# Fitting a nanobody to a demethylase, residue by residue

A phenylalanine stands out in this binding site on the target, a demethylase or possibly one domain of it. Its ring sits on a strand, with hydrophobic and acidic helix residues and a cysteine-bearing loop making up much of the surrounding site.

Target sequence: MLEIDNNKEFKILRLNKQEILKIGGCGICDSCNKALSNDGFMICVLFSCYCEKCYQEWYKVAINHEEDREIEKDVYENIKSKIKT

Starting nanobody: QVQLVESGGGLVQAGGSLRLSCAASGFTSSLKIMAWFRRAPGKEREFVAAIKLRGDLTFYTDSVKGRFTISRDHAKNTVSLQMNSLRPEDTAVYYCAAGDTGALSPLYRGEGYWGQGTRVTVSA

In silico complex, binder last:
């Protein structure tokens, strides 16, 4: 898994297909409903895995709200823990 | 509209198990996430577990991780919470919740659809 740095301080994990299956994903983008042909982008604040195109589109307009930081952190740590086990 | 009905609550001894079920009815095709919350006597409602309705991506509060399992029946609009190794501190009214966006934060704010709750009592 690859932690994606970004200027908006979101917790984003780039996951391969094996890692997506390990966390309970089904290999489908949660935004466009198409099968993931490549890696997926786990957007922890949304509790959602997007394809690269949908991730980039979301990122362009996304606003990081302080009220979501605690739940985002909890999801992020949970996902990392599932992959490391 | 969506209606959620919990079942499976009851009295159980510490160390025991219970299985809760939540049946969804109405316009359920828009639902993207279902979750369990609980409220112990004299305490605020707290998150327990959630599951995405596409795939089986799950998330648990730390105090239940390894003991509780949220699952869904792909052929039915039913989500279950298998509760093992129950402790007296698990005593609460358990609520089923569901949302259209797939995100957790609206449910934490009390938004979305909610059931009436089912009581779980764990005796020493």
């Amino acid at each position: 898994m690859l932690e994606i740095d970004n200027n908006k301080e979101f917790k984003i994990l780039r996951l391969n297909k094996q890692e997506i299956l390990k966390i309970g994903g089904c290999g489908i983008c949660d935004s466009c409903n198409k099968a993931l042909s490549n890696d997926g982008f786990m957007i922890c604040v949304l509790f959602s895995c997007y394809c690269e195109k949908c991730y980039q589109e979301w990122y362009k307009v996304a606003i990081n709200h302080e009220e979501d930081r605690e739940i985002e952190k909890d999801v992020y740590e949970n996902i990392k823990s599932k992959i490391k086990t | 509209q969506v209606q959620l009905v919990e079942s499976g609550g009851g009295l159980v001894q510490a160390g025991g198990s219970l299985r809760l079920s939540c049946a969804a009815s109405g316009f359920t095709s828009s639902l993207k996430i279902m979750a369990w919350f609980r409220r112990a006597p004299g305490k605020e409602r707290e998150f327990v577990a959630a599951i995405k309705l596409r795939g089986d991506l799950t998330f648990y509060t730390d105090s239940v991780k390894g003991r509780f399992t949220i699952s869904r029946d792909h052929a039915k609009n039913t989500v279950s919470l298998q509760m093992n190794s129950l402790r007296p501190e698990d005593t609460a009214v358990y609520y089923c919740a569901a949302g259209d966006t797939g995100a957790l934060s609206p449910l934490y704010r009390g938004e979305g659809y909610w059931g009436q709750g089912t009581r779980v009592t764990v005796s020493a």

No binding measurements were used here, and every structure and outcome is a computed prediction. Residues are numbered sequentially along each chain, not by an antibody scheme.

At the start, the nanobody's I33, K52, L57, F59 and L104 all leaned on that phenylalanine, target F47. CDR2 also met the target loop from G24 to N33, while CDR3 covered target L46 and I71. A script chose the changes and built each candidate on the running best.

## 1. I33R

In CDR1, I33 rested against target F47. The I33R variant was predicted to bind the target far worse than the starting design. No reliable pose emerged, but a long, charged side chain plausibly fitted poorly where a compact hydrophobic one had met the ring.

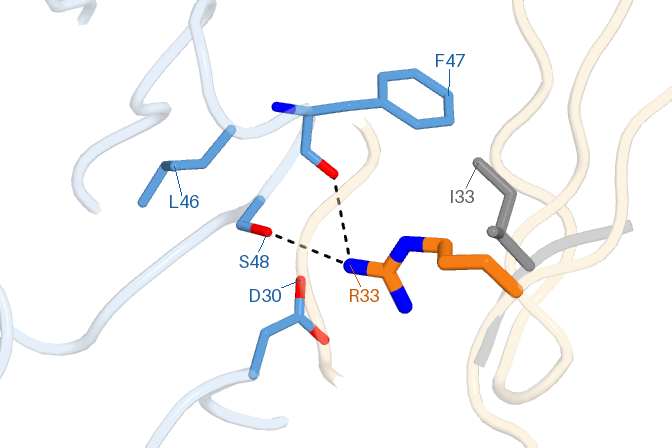
I33R beside target D30, L46, F47 and S48, with the old side chain gray, the new one orange and target residues blue. In every panel, a dashed line is a polar contact in that particular model; a bond that most other predictions lack is treated as absent in the text.

## 2. G102V

G102 in CDR3 only grazed target L46 and F47. With G102V, predicted binding fell steeply. The nanobody could not be placed with confidence, so the cause is uncertain: valine may have needed more room, or resisted a backbone shape that glycine allows.

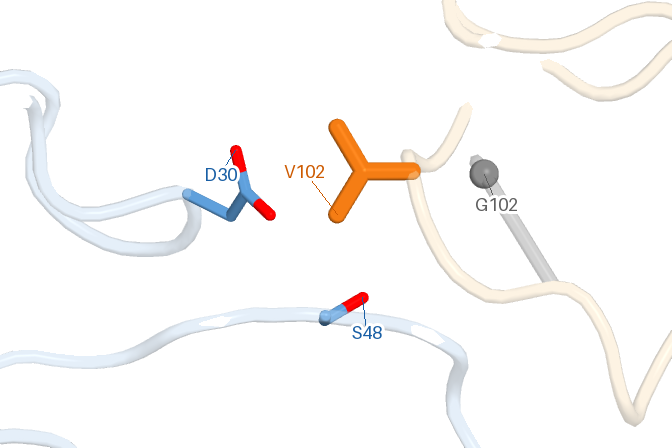
G102V with target D30 and S48.

## 3. T101K

The neighboring CDR3 residue, T101, had no lasting contact with the target. By prediction, the T101K variant probably bound far better, and it became the running best.

The lysine found no steady partner either. Elsewhere, binder R109 gained a salt bridge to target D68, while binder T58 lost a hydrogen bond to target K82. The benefit may have been indirect, through the shape of CDR3 or extra positive charge near an acidic surface.

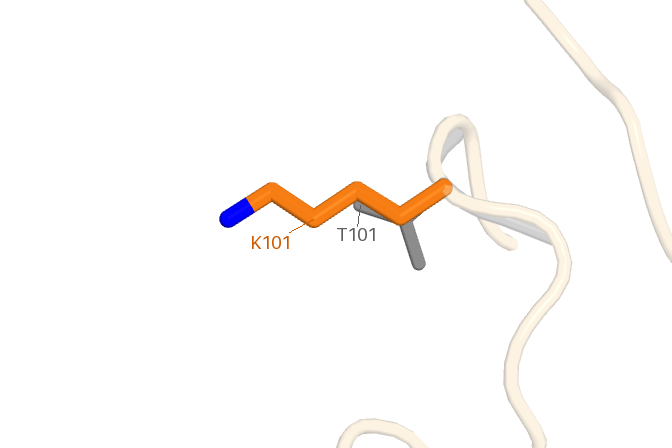
T101K, with no target residue close enough to be drawn.

## 4. L104F

L104 in CDR3 lay against target F47 and I71. Introduced into this binder, L104F was a large setback for modelled binding. Phenylalanine kept both contacts and added a backbone hydrogen bond with target L46, so the contacts do not explain the loss.

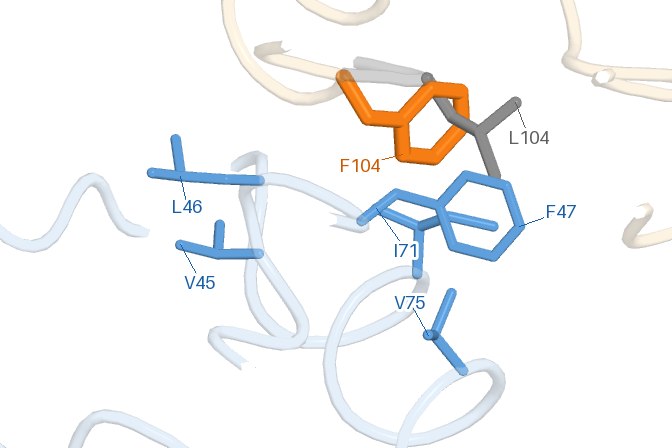
L104F among target V45, L46, F47, I71 and V75.

## 5. R54L

R54 in CDR2 ran along target C26 and I28 and hydrogen-bonded to N33. R54L led to a large loss of predicted affinity.

Leucine only brushed C26 and I28, and binder D56 and L57 both lost their backbone hydrogen bonds with target G24. That loosening of the paired loops may have mattered more than the arginine's own contacts.

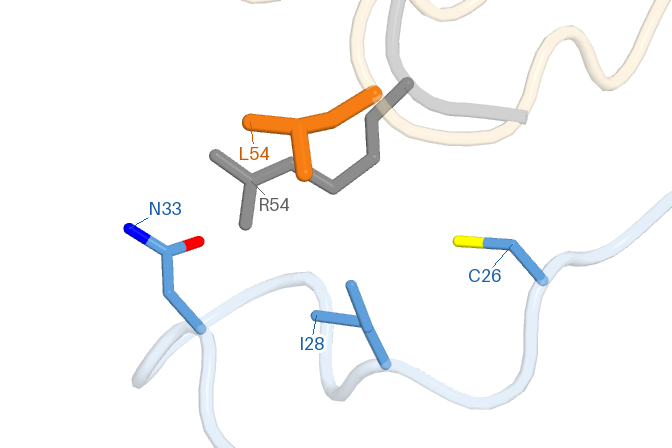
R54L with target C26, I28 and N33.

## 6. D56A+A103S

D56 in CDR2 paired backbone to backbone with target G24, and A103 in CDR3 touched target L46. With D56A+A103S applied, binding was expected to be enhanced, and both changes joined T101K in the running best.

Both new residues kept the old contacts, leaving no obvious explanation. Removing a negative charge may have helped against a partly acidic site, but neither change was tested alone.

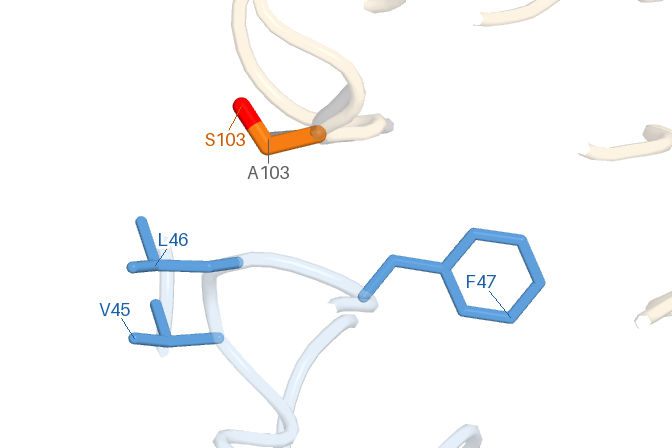
A103S with target V45, L46 and F47.

## 7. L104F

In the updated binder, L104 still touched target F47 and I71. The L104F variant was again predicted to bind far worse.

This time the ring also reached target V75, and binder F59 picked up target I71. Added contacts had failed to help in either setting, perhaps because the rigid ring fitted only at some cost to the shape of CDR3.

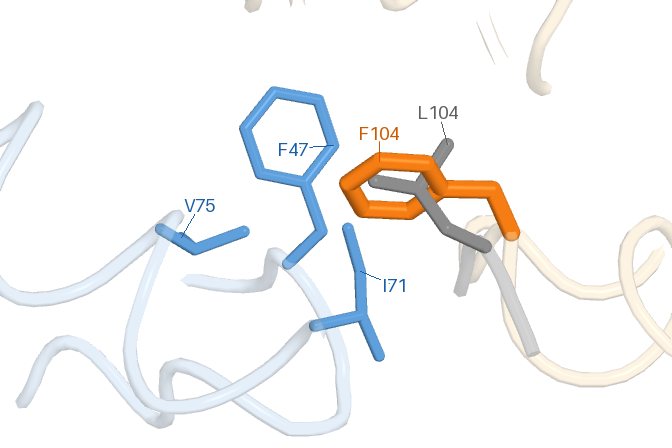
L104F with target F47, I71 and V75.

## 8. Y108P

Y108 in CDR3 leaned on I71 in a target helix. With Y108P, computed binding went up, and the change was carried forward.

Proline kept the I71 contact while the interface shifted around it. In the framework, binder F37 reached target I71, and the binder's own F47 met target F47. Binder K32 gained a hydrogen bond to the backbone of target D30. In exchange, binder K52, L57 and F59 let go of target S48, F47 and D74, respectively. The smaller, stiffer residue may have let the framework settle closer.

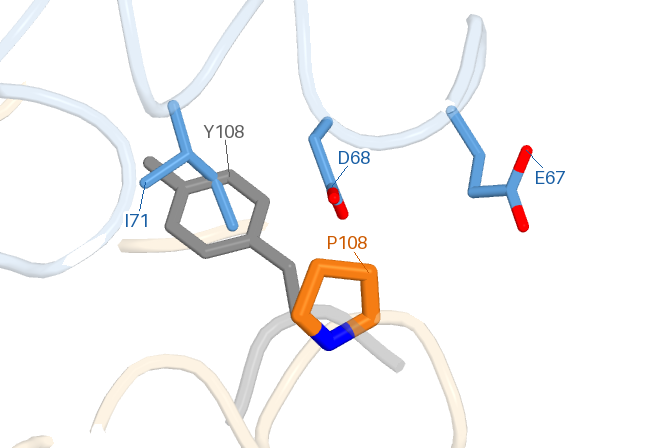
Y108P with target E67, D68 and I71, the old binder overlaid on the new pose.

## 9. L104I

In the shifted pose, binder L104 only skimmed target L46 and F47. The L104I variant probably bound about equally, going by the prediction, and was not kept. Isoleucine made firmer contact with target F47, but swapping aliphatic side chains of equal size apparently mattered little.

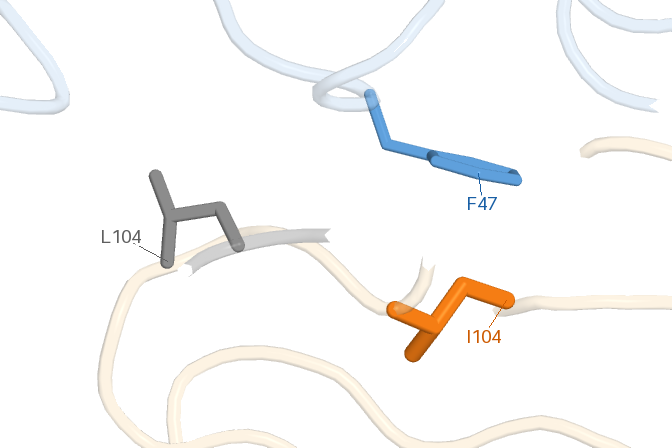
L104I with target F47, the old binder overlaid on the new pose.

## 10. R109E

R109 in CDR3 now lay against target H65 and formed salt bridges with E67 and D68. In this binder, R109E was a setback for predicted binding. Glutamate held no steady contact, as might be expected of a negative charge facing two acidic residues.

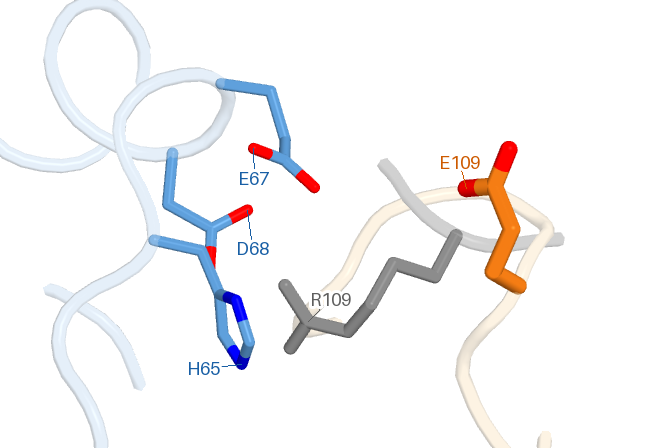
R109E with target H65, E67 and D68.

## 11. R109G

This candidate removed the same binder side chain from its place beside target H65, E67 and D68. R109G brought a loss of predicted affinity. Glycine made only faint contact with H65 and D68. Since it adds no repelling charge, the result suggests that the arginine's interactions were valuable in themselves.

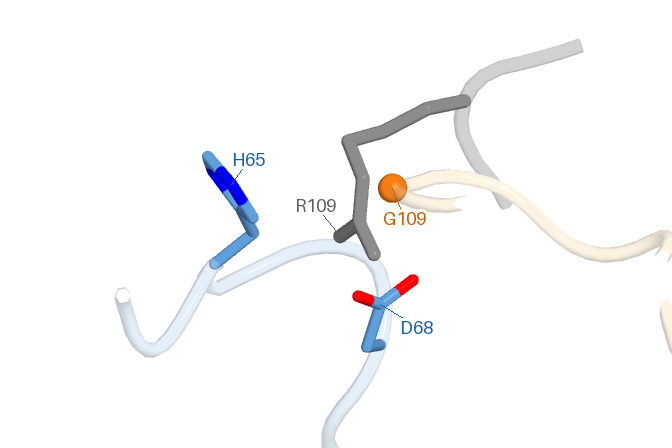
R109G with target H65 and D68, the old binder overlaid on the new pose.

## 12. A56P+R109I

Binder A56 shared a backbone hydrogen bond with target G24, while R109 engaged the target's acidic pair. With A56P+R109I applied, modelled binding was greatly reduced.

Proline, which lacks a backbone amide hydrogen, touched G24 without bonding to it. Isoleucine found no stable partner, and binder L57 came away from target I79. Either change, or both, could have been responsible.

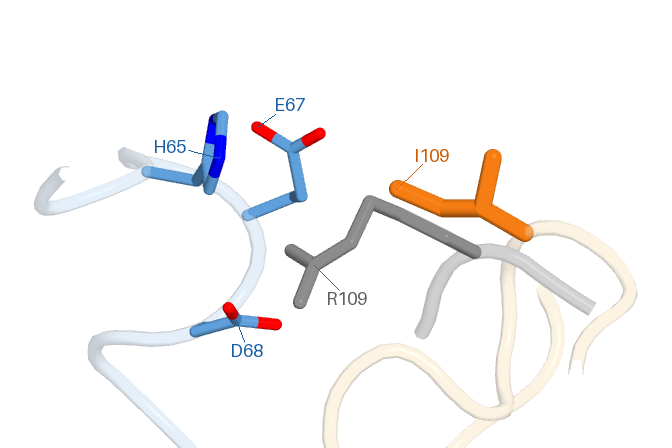
R109I with target H65, E67 and D68.

## 13. G55H

G55 in CDR2 lightly touched target G24 and C26. The G55H variant was predicted to bind the target worse.

Histidine settled against target G25 and C26, and binder K52 regained its hydrogen bond to target S48. However, binder R54 lost a salt bridge it had formed with target D30, A56 lost its bond with target G24, and L57 left target I79. Making room for a side chain seems to have disturbed its neighbors.

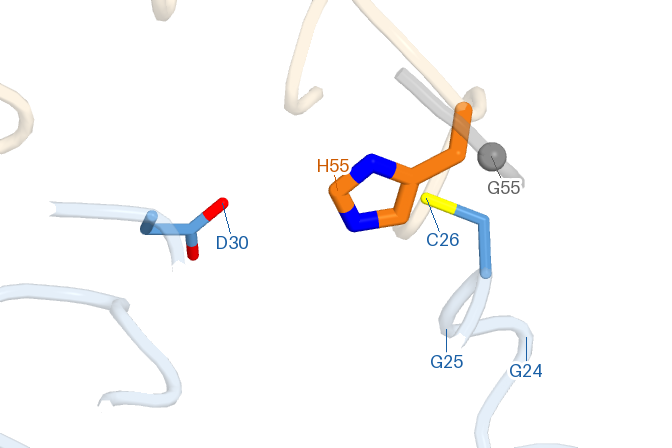
G55H with target G24, G25, C26 and D30.

## 14. S105G

S105 in CDR3 hydrogen-bonded to the backbone of target V45. With S105G, predicted binding stayed put, as did the running best. Glycine scarcely reached V45, while binder K32 gained a hydrogen bond to target N33. The serine's bond was perhaps worth little, or was offset by the new one.

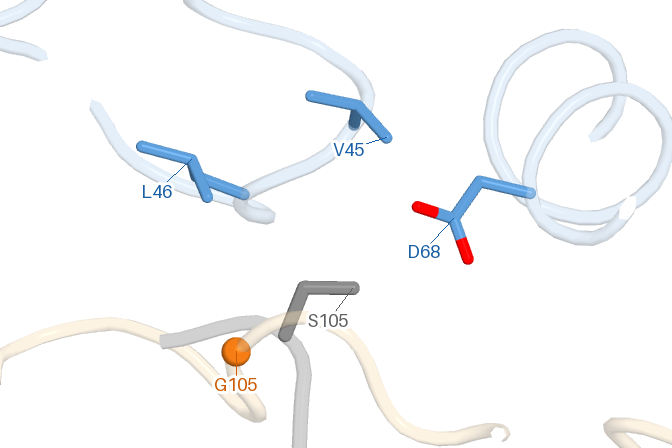
S105G with target V45, L46 and D68.

## 15. R54Y+S105D

Binder R54 contacted target C26, I28, D30 and N33, and S105 bonded to target V45. The R54Y+S105D variant probably bound about equally, as modelled, and was not adopted.

Tyrosine only grazed target C26, aspartate only grazed target L46, and binder K32 again gained a bond to N33. Unlike R54L, this candidate preserved the backbone bonds with target G24, which may explain the milder result, although compensation between the two changes cannot be excluded.

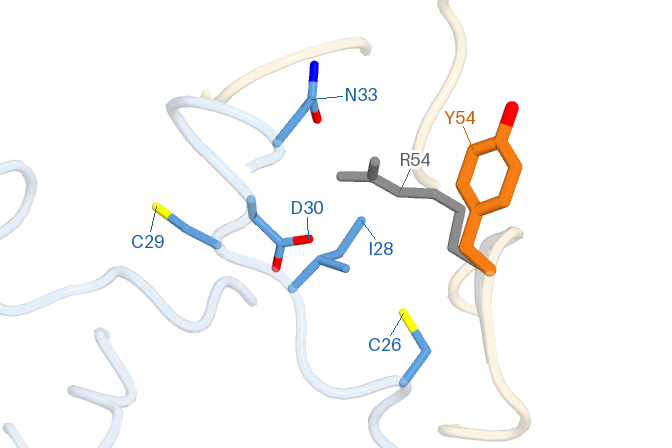
R54Y with target C26, I28, C29, D30 and N33.

## 16. P108K+R109V

In CDR3, P108 sat against target I71, and R109 held target H65, E67 and D68. Introduced together, P108K+R109V were a large setback for computed binding. There was no trustworthy pose to inspect. Losing the arginine probably contributed, as in the other changes at 109, but the lysine's share is unknown.

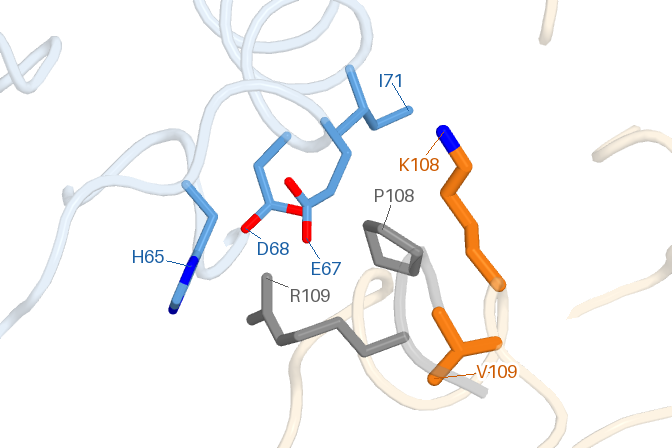
P108K+R109V with target H65, E67, D68 and I71.

## 17. G55R+L57A

Binder G55 lay close to target G24 and C26, while L57 nestled against target I23, I79 and K82 and paired with the backbone of G24. G55R+L57A gave a large loss of predicted affinity.

The new arginine took up target C26, I28 and D30, while binder R54 and K32 lost their bonds to D30. Alanine kept neither the leucine's packing nor its backbone bond, and the two F47 rings parted. New contacts from binder K52 to target S48 and L104 to target I71 apparently could not compensate. Both the missing leucine and competition for D30 are plausible causes.

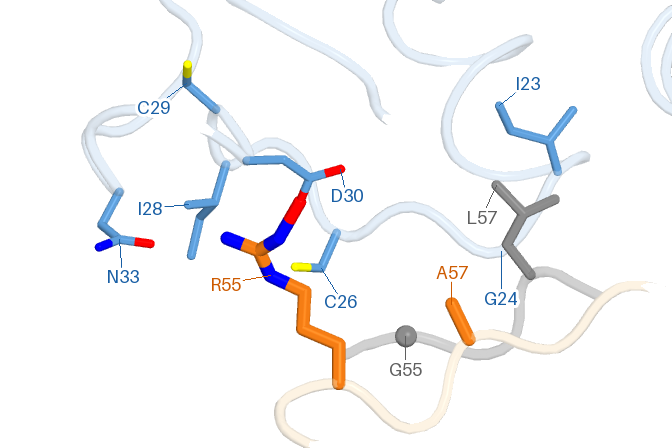
G55R+L57A with target I23, G24, C26, I28, D30 and N33.

## 18. K52F

K52 in CDR2 formed a salt bridge with target D30 and a hydrogen bond to the backbone of target F47. With K52F applied, binding was expected to be sharply reduced. No dependable pose was found, but phenylalanine can supply neither polar interaction, which probably accounts for the drop.

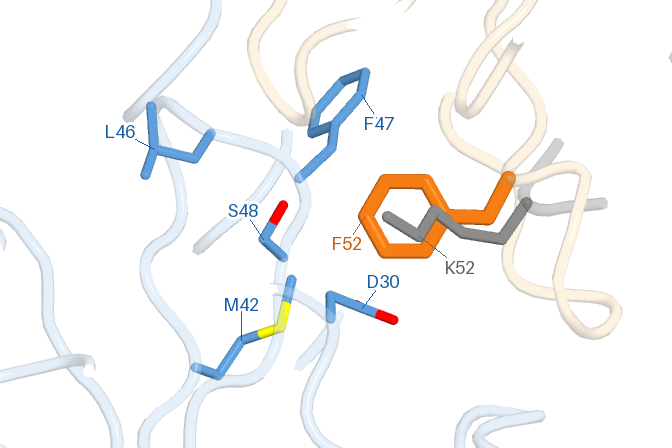
K52F with target D30, M42, L46, F47 and S48.

## The best design and what the target favors

The best design carried D56A+T101K+A103S+Y108P. It was predicted to bind far better than the start, with a confidently modelled interface.

Final sequence: QVQLVESGGGLVQAGGSLRLSCAASGFTSSLKIMAWFRRAPGKEREFVAAIKLRGALTFYTDSVKGRFTISRDHAKNTVSLQMNSLRPEDTAVYYCAAGDKGSLSPLPRGEGYWGQGTRVTVSA

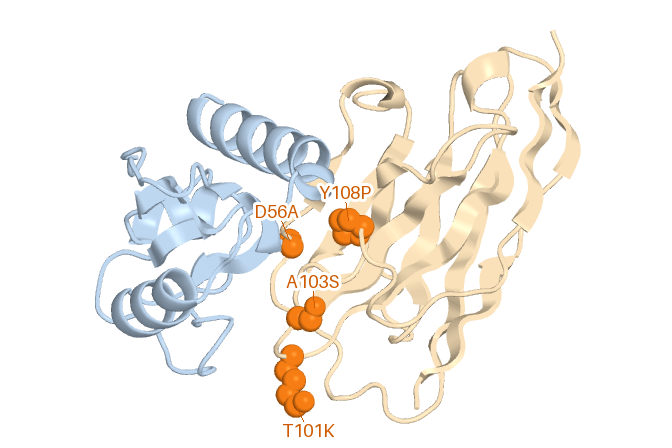
The final complex, with the target pale blue, the binder pale orange and side chains that differ from the start as orange spheres.

The predictions favor a hydrophobic center, with binder I33, A50, F47 and F59 around target F47, and binder F37 and a compact P108 against target I71. Beside it, they favor positive side chains with acidic partners: binder K52 for target D30, and R109 for target E67 and D68. They also favor a CDR2 that keeps its backbone paired with target G24, with glycine at 55 and leucine at 57 reaching target I23, I79 and K82.

Lysine at binder position 101 was favored despite having no steady contact, and A56 and S103 were favored as a pair. Position 105 was tolerant, and 104 accepted leucine or isoleucine. The predictions argue against arginine at 33, valine at 102, phenylalanine at 52 or 104, leucine at 54, bulk at 55, and giving up the arginine at 109.